Fitting an antibody to a HigA antidote protein

A glutamate projected from a helix at the heart of this site, a negative charge with an isoleucine and a leucine for neighbours. It belonged to our target, a bacterial addiction module antidote protein of the HigA family. Every structure and every effect on binding that I describe came from computation, with no experiment behind it.

The target sequence was: MIHEPLHPGEIIKELCINATGLTVTQVAKKLGVDRTTFSRLINGHAGISPEMAVRLSIALETPAAMWMNLQRDFDLYKAEKRRKKLRVEKITQAAA

We started from this antibody Fv: VH: QVQLQQSGAEVKKPGESLKISCEASGYNFGRYWLGWVRQMPGKGLEWMGIILPRVMFQRYSPPFQGQVTITADRSITTAYLEWSSLKASDTAMYYCARDLNGISALFFDPWGQGTLVTVSS VL: DIQMTQSPDSLAVSLGERATINCESSQTLFLPSSGKNRLAWYQQKPGQPPKLLISWASTRASGVPDRFSGSGSGTSFTLTISSLQAEDVAVYYCQQAFGYRITFGQGTRLEIK

The predicted pose of the binder on its target:
């Protein structure tokens, strides 16, 4: 059974808020972004941009690629759920 | 059924390297925190560090930062604890343990059976 | 560093009686974002790995008998065994998990009187 990937925002909230006890406002300030920008991210209303991935990598001392991989896997999972509704044919060589 | 199977007991000398393992089964290995805990003879529990294997995110307890390395290999669902140069004070029981709910708690369930490491001249 | 101090260090209780173990933290463990206290209790029997008993201060782990209960908030927490049984002989640890600096209490040894 394929498990739904964790929402990137859930991981960010756990690492930045729940584990630390810091407020949304305090974390947003540390990341150098508006409170609203960070709030939308942790509540799943926005994805992790490459710039945000770099900000998180600095703040949490992690590779920036880690954050992009999380976002990629989440986005791909959502797209794959629509597989049966996609109208796509195999790209084959022309008959000789 | 979730299981954490640790490698067997080790008898080593000071200055030697060592890598002990924790093989996970029965769950999505990459999506759960996995931690290492030391218990020195007759003493309590000391948290050493954690890893989230999916993304190789690591955090170490300050006394262990730079003293050990925590790694994971997702292809064989195995986590490792490694010393480059053992000391007699590293003699202890070492446990691996999984986070209860994945990434939400840092409360540990289940635990591995433990690996006894003895370092003596 | 959040220090976790248990009391007593050891405890002897008669079969069928109530056992009470206390845990104090140097800082509050209450997490406003969740409304819960980030504290756990573990049981370690001789020669065995630790076993999770209570999570989030008061939530009993799967398979743990209902004679075990956790209570408390902020900096003061209690593990209670309502009717002690022979298999409850063990060392008990509390644990906090703030800031990726997980710490355990020093342990409380429980014996049958």
């Amino acid at each position: 059974m394929i498990h739904e990937p964790l929402h990137p925002g859930e991981i960010i909230k756990e690492l930045c808020i729940n584990a630390t006890g810091l407020t949304v406002t305090q974390v947003a300030k540390k990341l150098g972004v508006d409170r609203t920008t960070f709030s939308r991210l942790i509540n799943g209303h926005a994805g992790i941009s490459p710039e945000m991935a770099v900000r998180l990598s600095i703040a949490l001392e992690t590779p920036a690629a880690m954050w992009m991989n999380l976002q990629r896997d989440f986005d791909l999972y959502k797209a794959e759920k629509r597989r049966k509704k996609l109208r796509v044919e195999k790209i084959t060589q022309a008959a000789a | 059924q979730v299981q954490l199977q640790q490698s067997g007991a080790e008898v080593k000398k000071p200055g030697e390297s060592l890598k002990i393992s924790c093989e996970a089964s029965g769950y999505n290995f990459g999506r759960y925190w996995l931690g290492w805990v030391r218990q020195m003879p007759g003493k309590g529990l000391e948290w050493m560090g954690i890893i989230l294997p999916r993304v190789m995110f690591q955090r170490y307890s300050p006394p262990f930062q730079g003293q050990v390395t925590i790694t994971a290999d997702r292809s064989i669902t195995t986590a490792y604890l490694e010393w480059s140069s053992l000391k007699a004070s590293d003699t202890a029981m070492y446990y691996c343990a999984r986070d209860l709910n994945g990434i939400s708690a840092l409360f540990f369930d289940p635990w591995g059976q433990g690996t006894l490491v003895t370092v003596s001249s | 560093d959040i220090q976790m101090t248990q009391s007593p260090d050891s405890l002897a209780v008669s079969l069928g009686e109530r056992a009470t173990i206390n845990c104090e933290s140097s800082q509050t463990l209450f997490l406003p974002s969740s409304g819960k206290n980030r504290l756990a209790w573990y049981q370690q029997k001789p020669g065995q790995p630790p076993k999770l008993l209570i999570s989030w201060a008061s939530t009993r782990a799967s398979g743990v008998p209902d004679r075990f209960s956790g209570s408390g908030s902020g900096t003061s927490f209690t593990l209670t065994i309502s009717s002690l049984q022979a298999e409850d002989v063990a060392v008990y640890y509390c644990q906090q998990a703030f800031g990726y600096r997980i710490t355990f209490g020093q342990g409380t040894r429980l014996e049958i009187k």

I mark the antibody's heavy and light chain residues H: and L:, numbered sequentially along each chain, and leave target residues unprefixed. That glutamate was Glu14.

We began with H:L106R in CDR-H3, where the leucine had no steady contact with the target. Set against the starting design, this variant was predicted to bind far better. The arginine formed a salt bridge with Glu14, while L:Arg38 lost its own bridge to that residue and backbone hydrogen bonds shifted elsewhere. Position 106 was probably a better place from which to meet the charge. We kept the replacement.

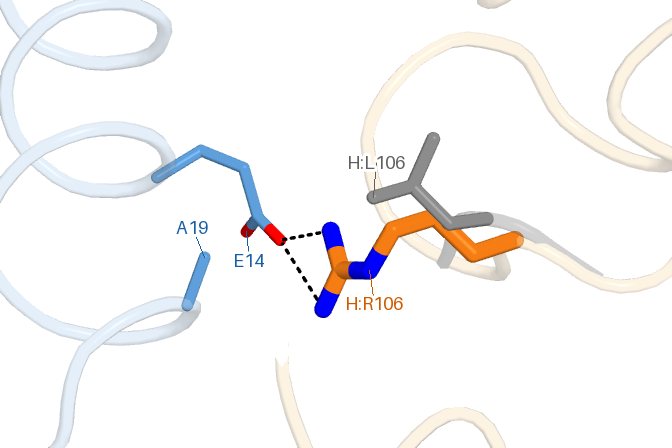
H:L106R is shown with Glu14 and Ala19, the old side chain in gray, the new one in orange and the target residues in blue. Here and below, any dashes link polar atoms that lie close in one sampled model; the text counts only contacts that most of the models share.

Next came H:W33Y, H:R106K and L:Y100N together. The tryptophan had rested on Leu15, the arginine had paired with Glu14, and the tyrosine had touched Leu15 and Ala19, hydrogen-bonding to the Leu15 backbone. The modelled interaction lost much of its strength against the best design so far. The pose shifted, with H:Tyr33 and H:Lys106 both engaging Glu14 and L:Asn100 bonding to the Ala19 backbone. Pulling two aromatic rings away from Leu15 may have cost more than these polar contacts repaid.

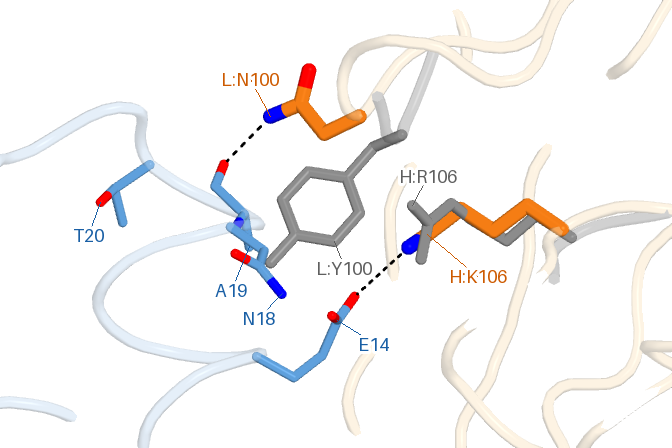
L:Y100N and H:R106K appear near Glu14, Asn18, Ala19 and Thr20, with the old binder laid onto the new pose.

In CDR-H2, H:R54I replaced an arginine that lay against Asn69 and Leu70, bonded to the Asn69 backbone and formed a salt bridge with Asp73. Here was the takeaway: predicted binding improved. The isoleucine retained only the Leu70 contact, and H:Ile103 gained one with Leu6. A compact hydrophobic side chain apparently suited this spot, perhaps because exposed polar bonds have to compete with water. This became the best design so far.

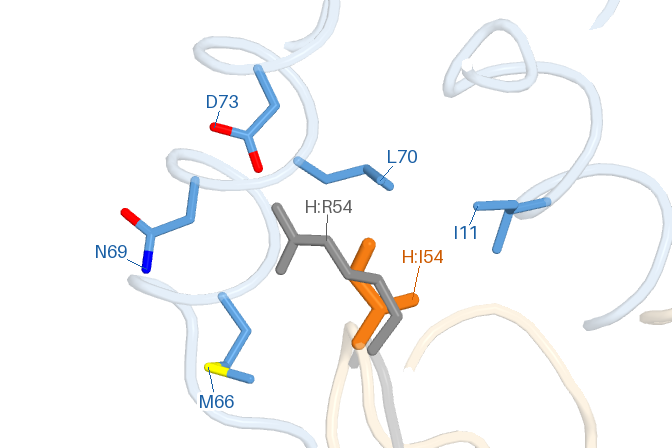
H:R54I is shown with Ile11, Met66, Asn69, Leu70 and Asp73.

H:L52V shortened a CDR-H2 leucine that only grazed Ile11 and Leu15. On this prediction, it would make binding much weaker. The valine just brushed Leu15, while H:Ile103 came away from Leu6 and Ile11, and H:Arg31 moved from Pro5 to Leu6. I would infer that the leucine's shape helped its neighbours sit properly, since its own contacts were so light.

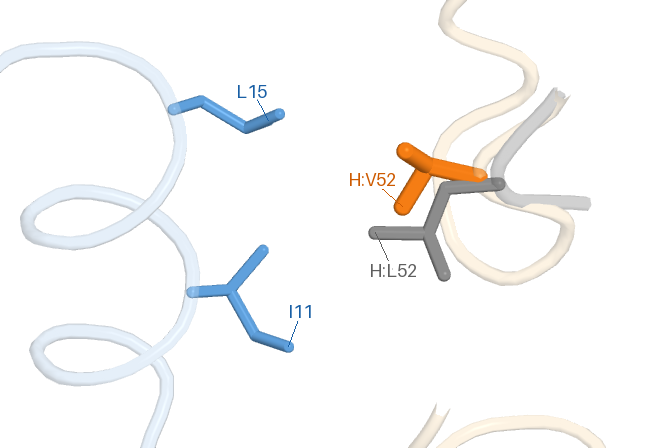
H:L52V is shown with Ile11 and Leu15.

We then had H:R31I, H:I103E and L:G99Y. The arginine had leaned on Pro5, the isoleucine had nestled against Leu6, Ile11 and Glu14, and the glycine had scarcely reached Ala19. Compared with the best design so far, computed binding was far inferior. In a shifted pose, H:Ile31 met Leu6, L:Tyr99 met Thr20, and H:Glu103 found no stable partner. An acid beside hydrophobic residues and Glu14 was a plausible culprit, though the three replacements could not be separated.

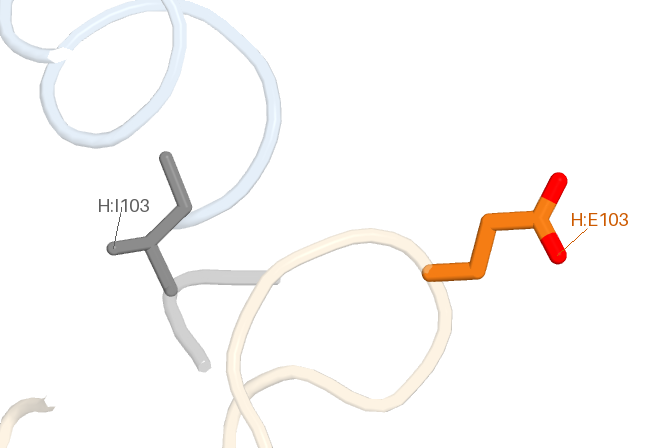
H:I103E is shown with the old binder laid onto the new pose and no target residue near enough to draw.

H:F57M changed the CDR-H2 ring that covered Leu15, Leu60 and Thr62. The interaction was predicted to keep about the same strength. Methionine reached the same residues, suggesting that this patch needed hydrophobic bulk more than aromaticity. Elsewhere, backbone hydrogen bonds to Leu60 and Ala19 returned, perhaps offsetting the loss of the H:Arg106 salt bridge. We stayed with phenylalanine.

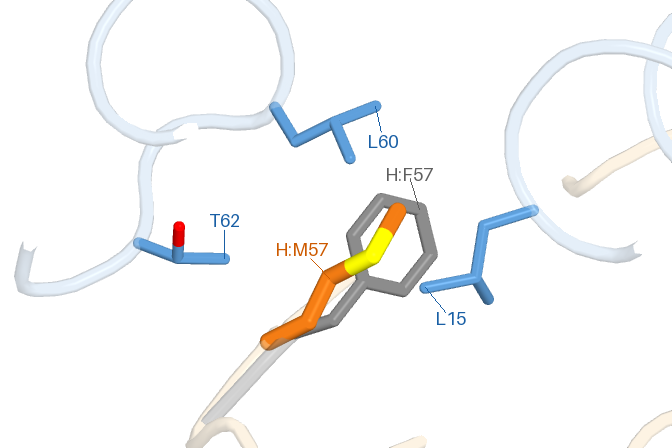
H:F57M is shown with Leu15, Leu60 and Thr62.

The following variant combined H:R31P, H:F57L and L:Y100H. The arginine had touched Pro5, the phenylalanine its usual patch, and the tyrosine, by now, Ala19 and Thr20. The takeaway was a sharp deterioration in predicted binding. Proline met Leu6, leucine exchanged Leu60 for Met66, and histidine bonded to the Leu15 backbone. The pose moved, taking H:Val55 off Trp67 and H:Met56 off Pro63 and parting H:Arg59 from Glu61. That loosening of CDR-H2 may explain the loss.

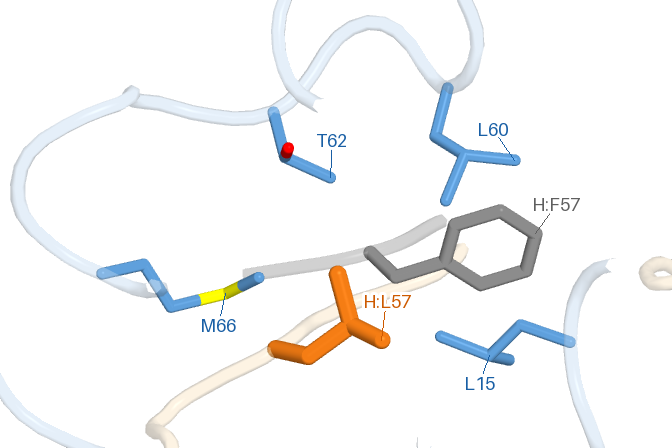
H:F57L is shown with Leu15, Leu60, Thr62 and Met66.

L:I102L altered a CDR-L3 residue with no lasting target contact. On this prediction, binding would be essentially no different. The leucine made no steady contact either, so the target presumably had little way to tell the two apart. The isoleucine stayed.

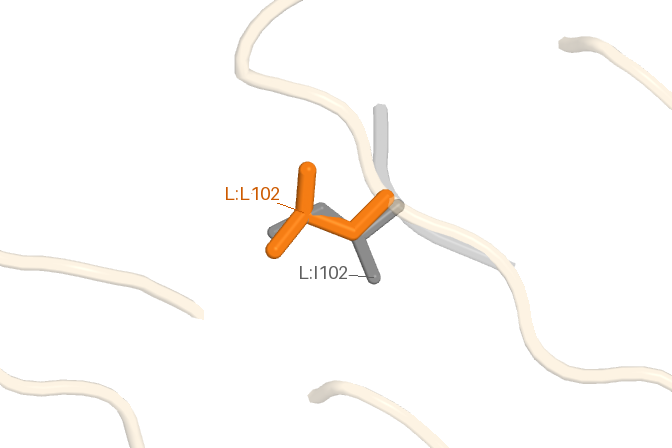
L:I102L is shown with no target residue near enough to draw.

Then came H:L52W, H:I103R and L:Y100L, replacing the light touch on Ile11 and Leu15, the isoleucine against Leu6, Ile11 and Glu14, and the ring on Ala19 and Thr20. Beside the best design so far, modelled binding proved much poorer. Tryptophan spread across Leu6, Ile11, Glu14 and Leu15, arginine paired with Glu10, and leucine held Ala19. But the pose changed, and the Trp67 and Pro63 contacts went again. The larger side chains may have won their contacts by displacing the rest of the antibody.

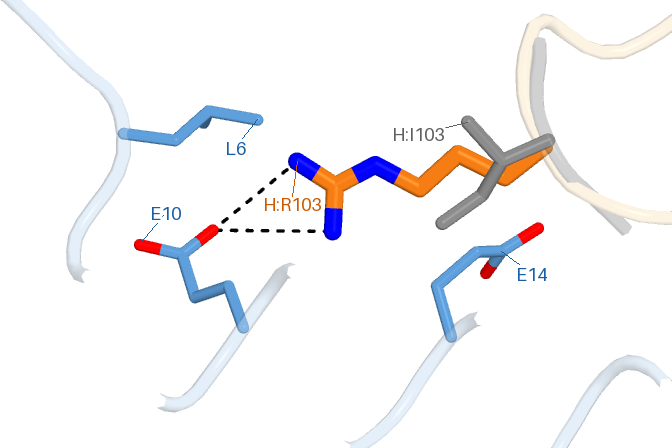
H:I103R appears near Leu6, Glu10 and Glu14, with the old binder laid onto the new pose.

H:M56W, L:L31N and L:S33N arrived together. The methionine had lain on Pro63 and Met66, while neither CDR-L1 residue now held the target steadily. The predicted interaction gained strength. Tryptophan covered the same pair, and L:Asn31 and L:Asn33 hydrogen-bonded to the backbones of Asn18 and Ile17, respectively. A broader hydrophobic face and amides suited to exposed backbone could both have helped, although I cannot divide the credit. All three were carried forward.

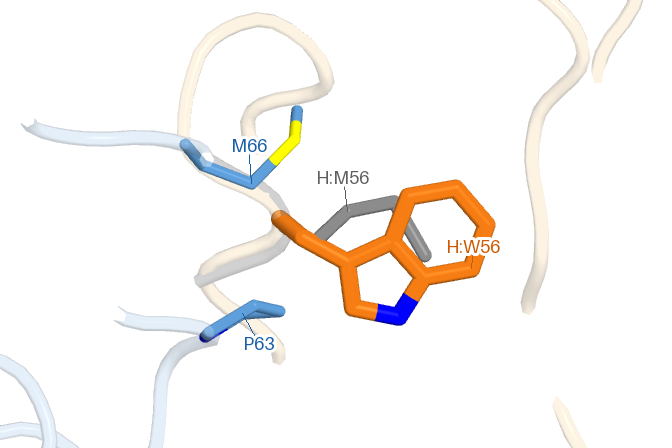
H:M56W is shown with Pro63 and Met66.

H:I103L moved the branch point of the side chain lying against Leu6, Ile11 and Glu14. The takeaway here was that computed binding held roughly steady. Leucine let go of Leu6 but still touched Ile11 and Glu14, so similar size and hydrophobicity seemed sufficient. We retained isoleucine.

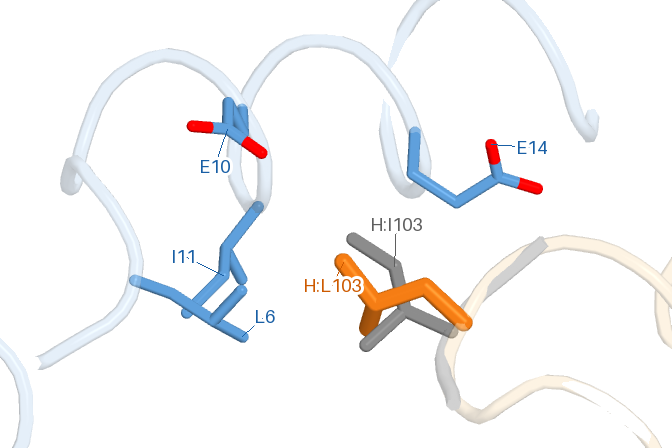
H:I103L is shown with Leu6, Glu10, Ile11 and Glu14.

Another variant joined H:I54D, H:I103R and L:F98L. The isoleucines had touched Leu70 and the Leu6, Ile11 and Glu14 cluster, respectively, while the phenylalanine had skimmed Asn18 and Ala19. On this prediction, binding would be far weaker. The complex could not be placed with confidence, so I have no new contacts to describe. Putting charges at two hydrophobic contact points was a possible cause.

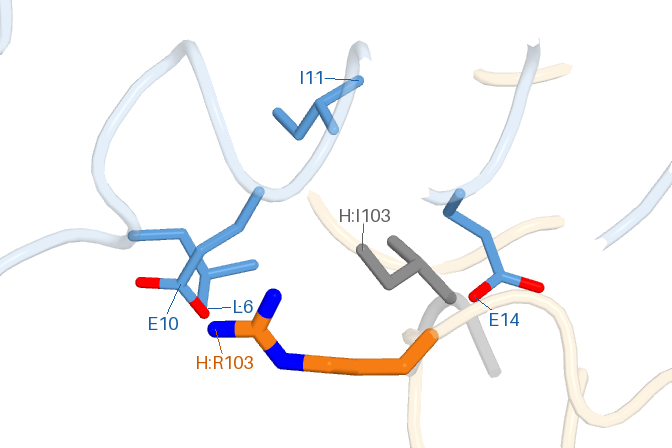
H:I103R appears near Leu6, Glu10, Ile11 and Glu14, with the variant laid onto the earlier design's pose.

H:R31W, H:I54Y and L:G99Y introduced aromatic rings where arginine had rested on Pro5 and Leu6, isoleucine on Leu70, and glycine only faintly on Ala19. Against the best design so far, predicted binding fell well short. The heavy chain rings kept their predecessors' partners, and L:Tyr99 reached Thr20. Yet the pose shifted, lifting H:Val55 from Trp67 and H:Trp56 from Pro63 and Met66. The added bulk probably prevented CDR-H2 from settling.

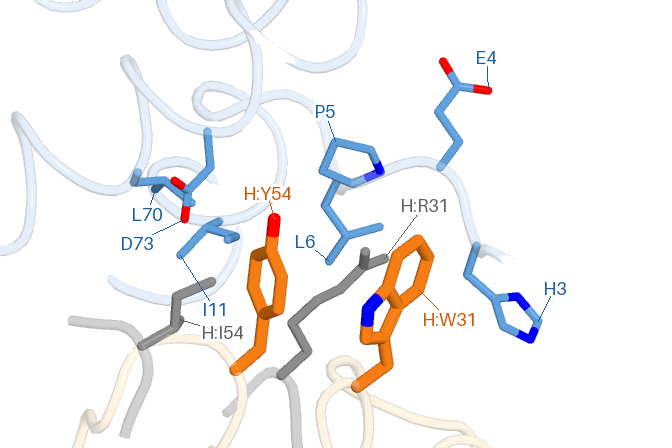
H:R31W and H:I54Y are shown with His3, Glu4, Pro5, Leu6, Ile11, Leu70 and Asp73.

L:Y100F removed the hydroxyl from the CDR-L3 ring on Ala19 and Thr20. The modelled interaction kept roughly its former strength. Phenylalanine lay against Leu15 and Ala19, which suggested that the hydroxyl was dispensable as long as the ring remained. Tyrosine stayed in the design.

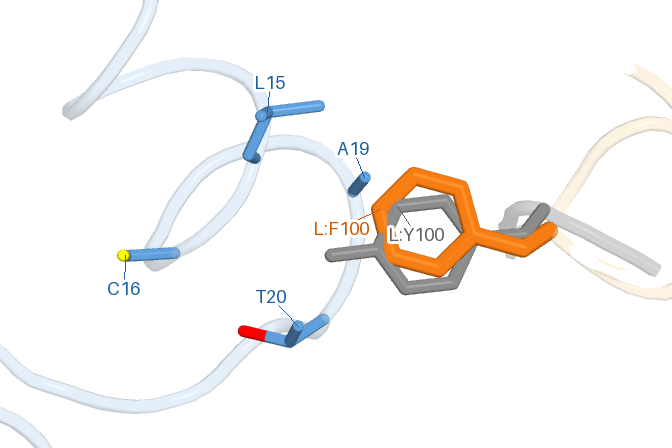
L:Y100F is shown with Leu15, Cys16, Ala19 and Thr20.

Next were H:I103K, H:S104R and L:N31Q. The isoleucine had sat against Leu6, Ile11 and Glu14, the serine had grazed Glu14, and the asparagine had bonded to the Asn18 backbone. The takeaway was that predicted binding deteriorated. Glutamine preserved that bond, but lysine had no steady partner, and the new arginine approached the like charge of Lys13. The H:Arg106 salt bridge and the L:Asn33 hydrogen bond also disappeared. Lost packing and repulsion may both have contributed.

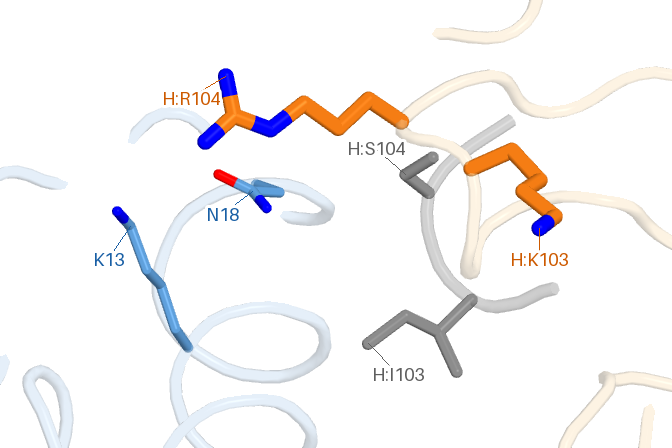
H:I103K and H:S104R appear near Lys13 and Asn18, with the old binder laid onto the new pose.

H:S104Y on its own enlarged the serine at the edge of Glu14. On this prediction, binding would be much the same. Tyrosine hydrogen-bonded to Glu10, while H:Arg31 slipped off Pro5. The gain and loss may have cancelled, or an exposed hydrogen bond may simply have been worth little. We kept serine.

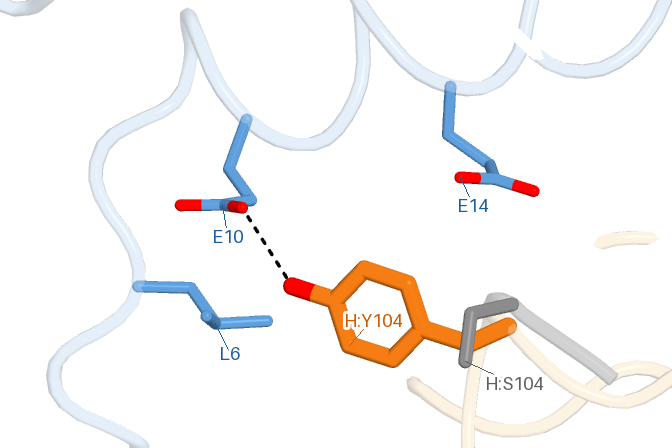
H:S104Y is shown with Leu6, Glu10 and Glu14.

H:L52D, H:V55Y and H:R106W replaced the leucine near Ile11 and Leu15, the valine on Trp67, and the arginine paired with Glu14. Set against the best design so far, computed binding was far worse. Aspartate had no stable contact, tryptophan merely brushed Leu15, and tyrosine lay along Asn69, Leu70 and Asp73, hydrogen-bonding to the last. As the pose moved, H:Ile54 left Leu70 and H:Trp56 left Pro63. Losing the salt bridge while disturbing CDR-H2 was the likely problem.

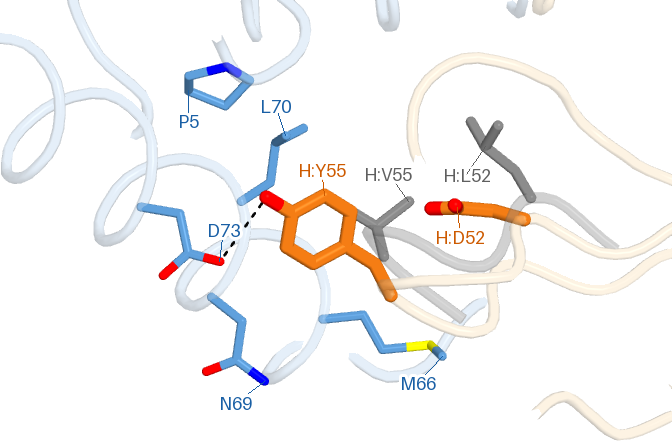
H:V55Y and H:L52D appear near Pro5, Met66, Asn69, Leu70 and Asp73, with the old binder laid onto the new pose.

The best design overall therefore carried H:R54I, H:M56W, H:L106R, L:L31N and L:S33N. Its interface was modelled with confidence, and it was predicted to bind far better than the starting antibody.

Its sequence was: VH: QVQLQQSGAEVKKPGESLKISCEASGYNFGRYWLGWVRQMPGKGLEWMGIILPIVWFQRYSPPFQGQVTITADRSITTAYLEWSSLKASDTAMYYCARDLNGISARFFDPWGQGTLVTVSS VL: DIQMTQSPDSLAVSLGERATINCESSQTLFNPNSGKNRLAWYQQKPGQPPKLLISWASTRASGVPDRFSGSGSGTSFTLTISSLQAEDVAVYYCQQAFGYRITFGQGTRLEIK

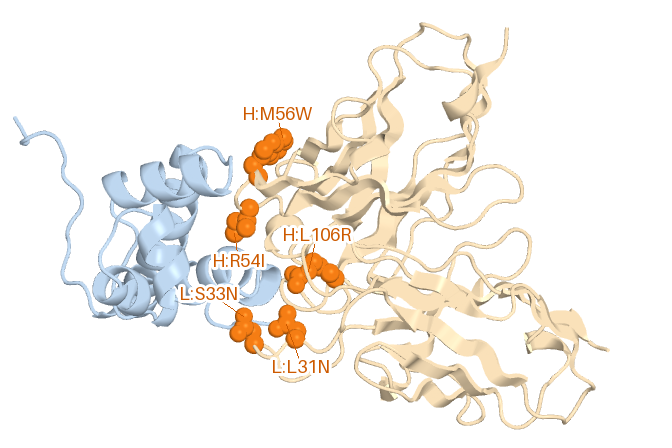
The whole final complex is shown with the target in pale blue, the binder in pale orange and the side chains that differ from the start as orange spheres.

So what did this target want? The predictions favored arginine at H:106 facing Glu14, surrounded by well-fitted hydrophobic contacts. These meant isoleucine or leucine at H:103 against Ile11, leucine at H:52, and tryptophan at H:33 on Leu15. Along CDR-H2, the favored design set H:Ile54 on Leu70, H:Val55 on Trp67, H:Trp56 on Pro63 and Met66, and H:Phe57, for which methionine could substitute, on Leu15, Leu60 and Thr62. At the edges, H:Arg31 lay on Pro5 and Leu6, and H:Arg59 paired with Glu61. From the light chain, the predictions favored tyrosine or phenylalanine at L:100 over Ala19 and, as part of a combined change, asparagines at L:31 and L:33 for the target's backbone.

The clearest thing to avoid was shortening H:Leu52. Charge at H:103, a positive side chain near Lys13, and large rings at H:52, H:54, H:55 or L:99 also accompanied weaker predicted binding, though always alongside other replacements. Above all, the predictions favored keeping CDR-H2 seated on Pro63 and Trp67 over gaining new contacts that moved the whole antibody.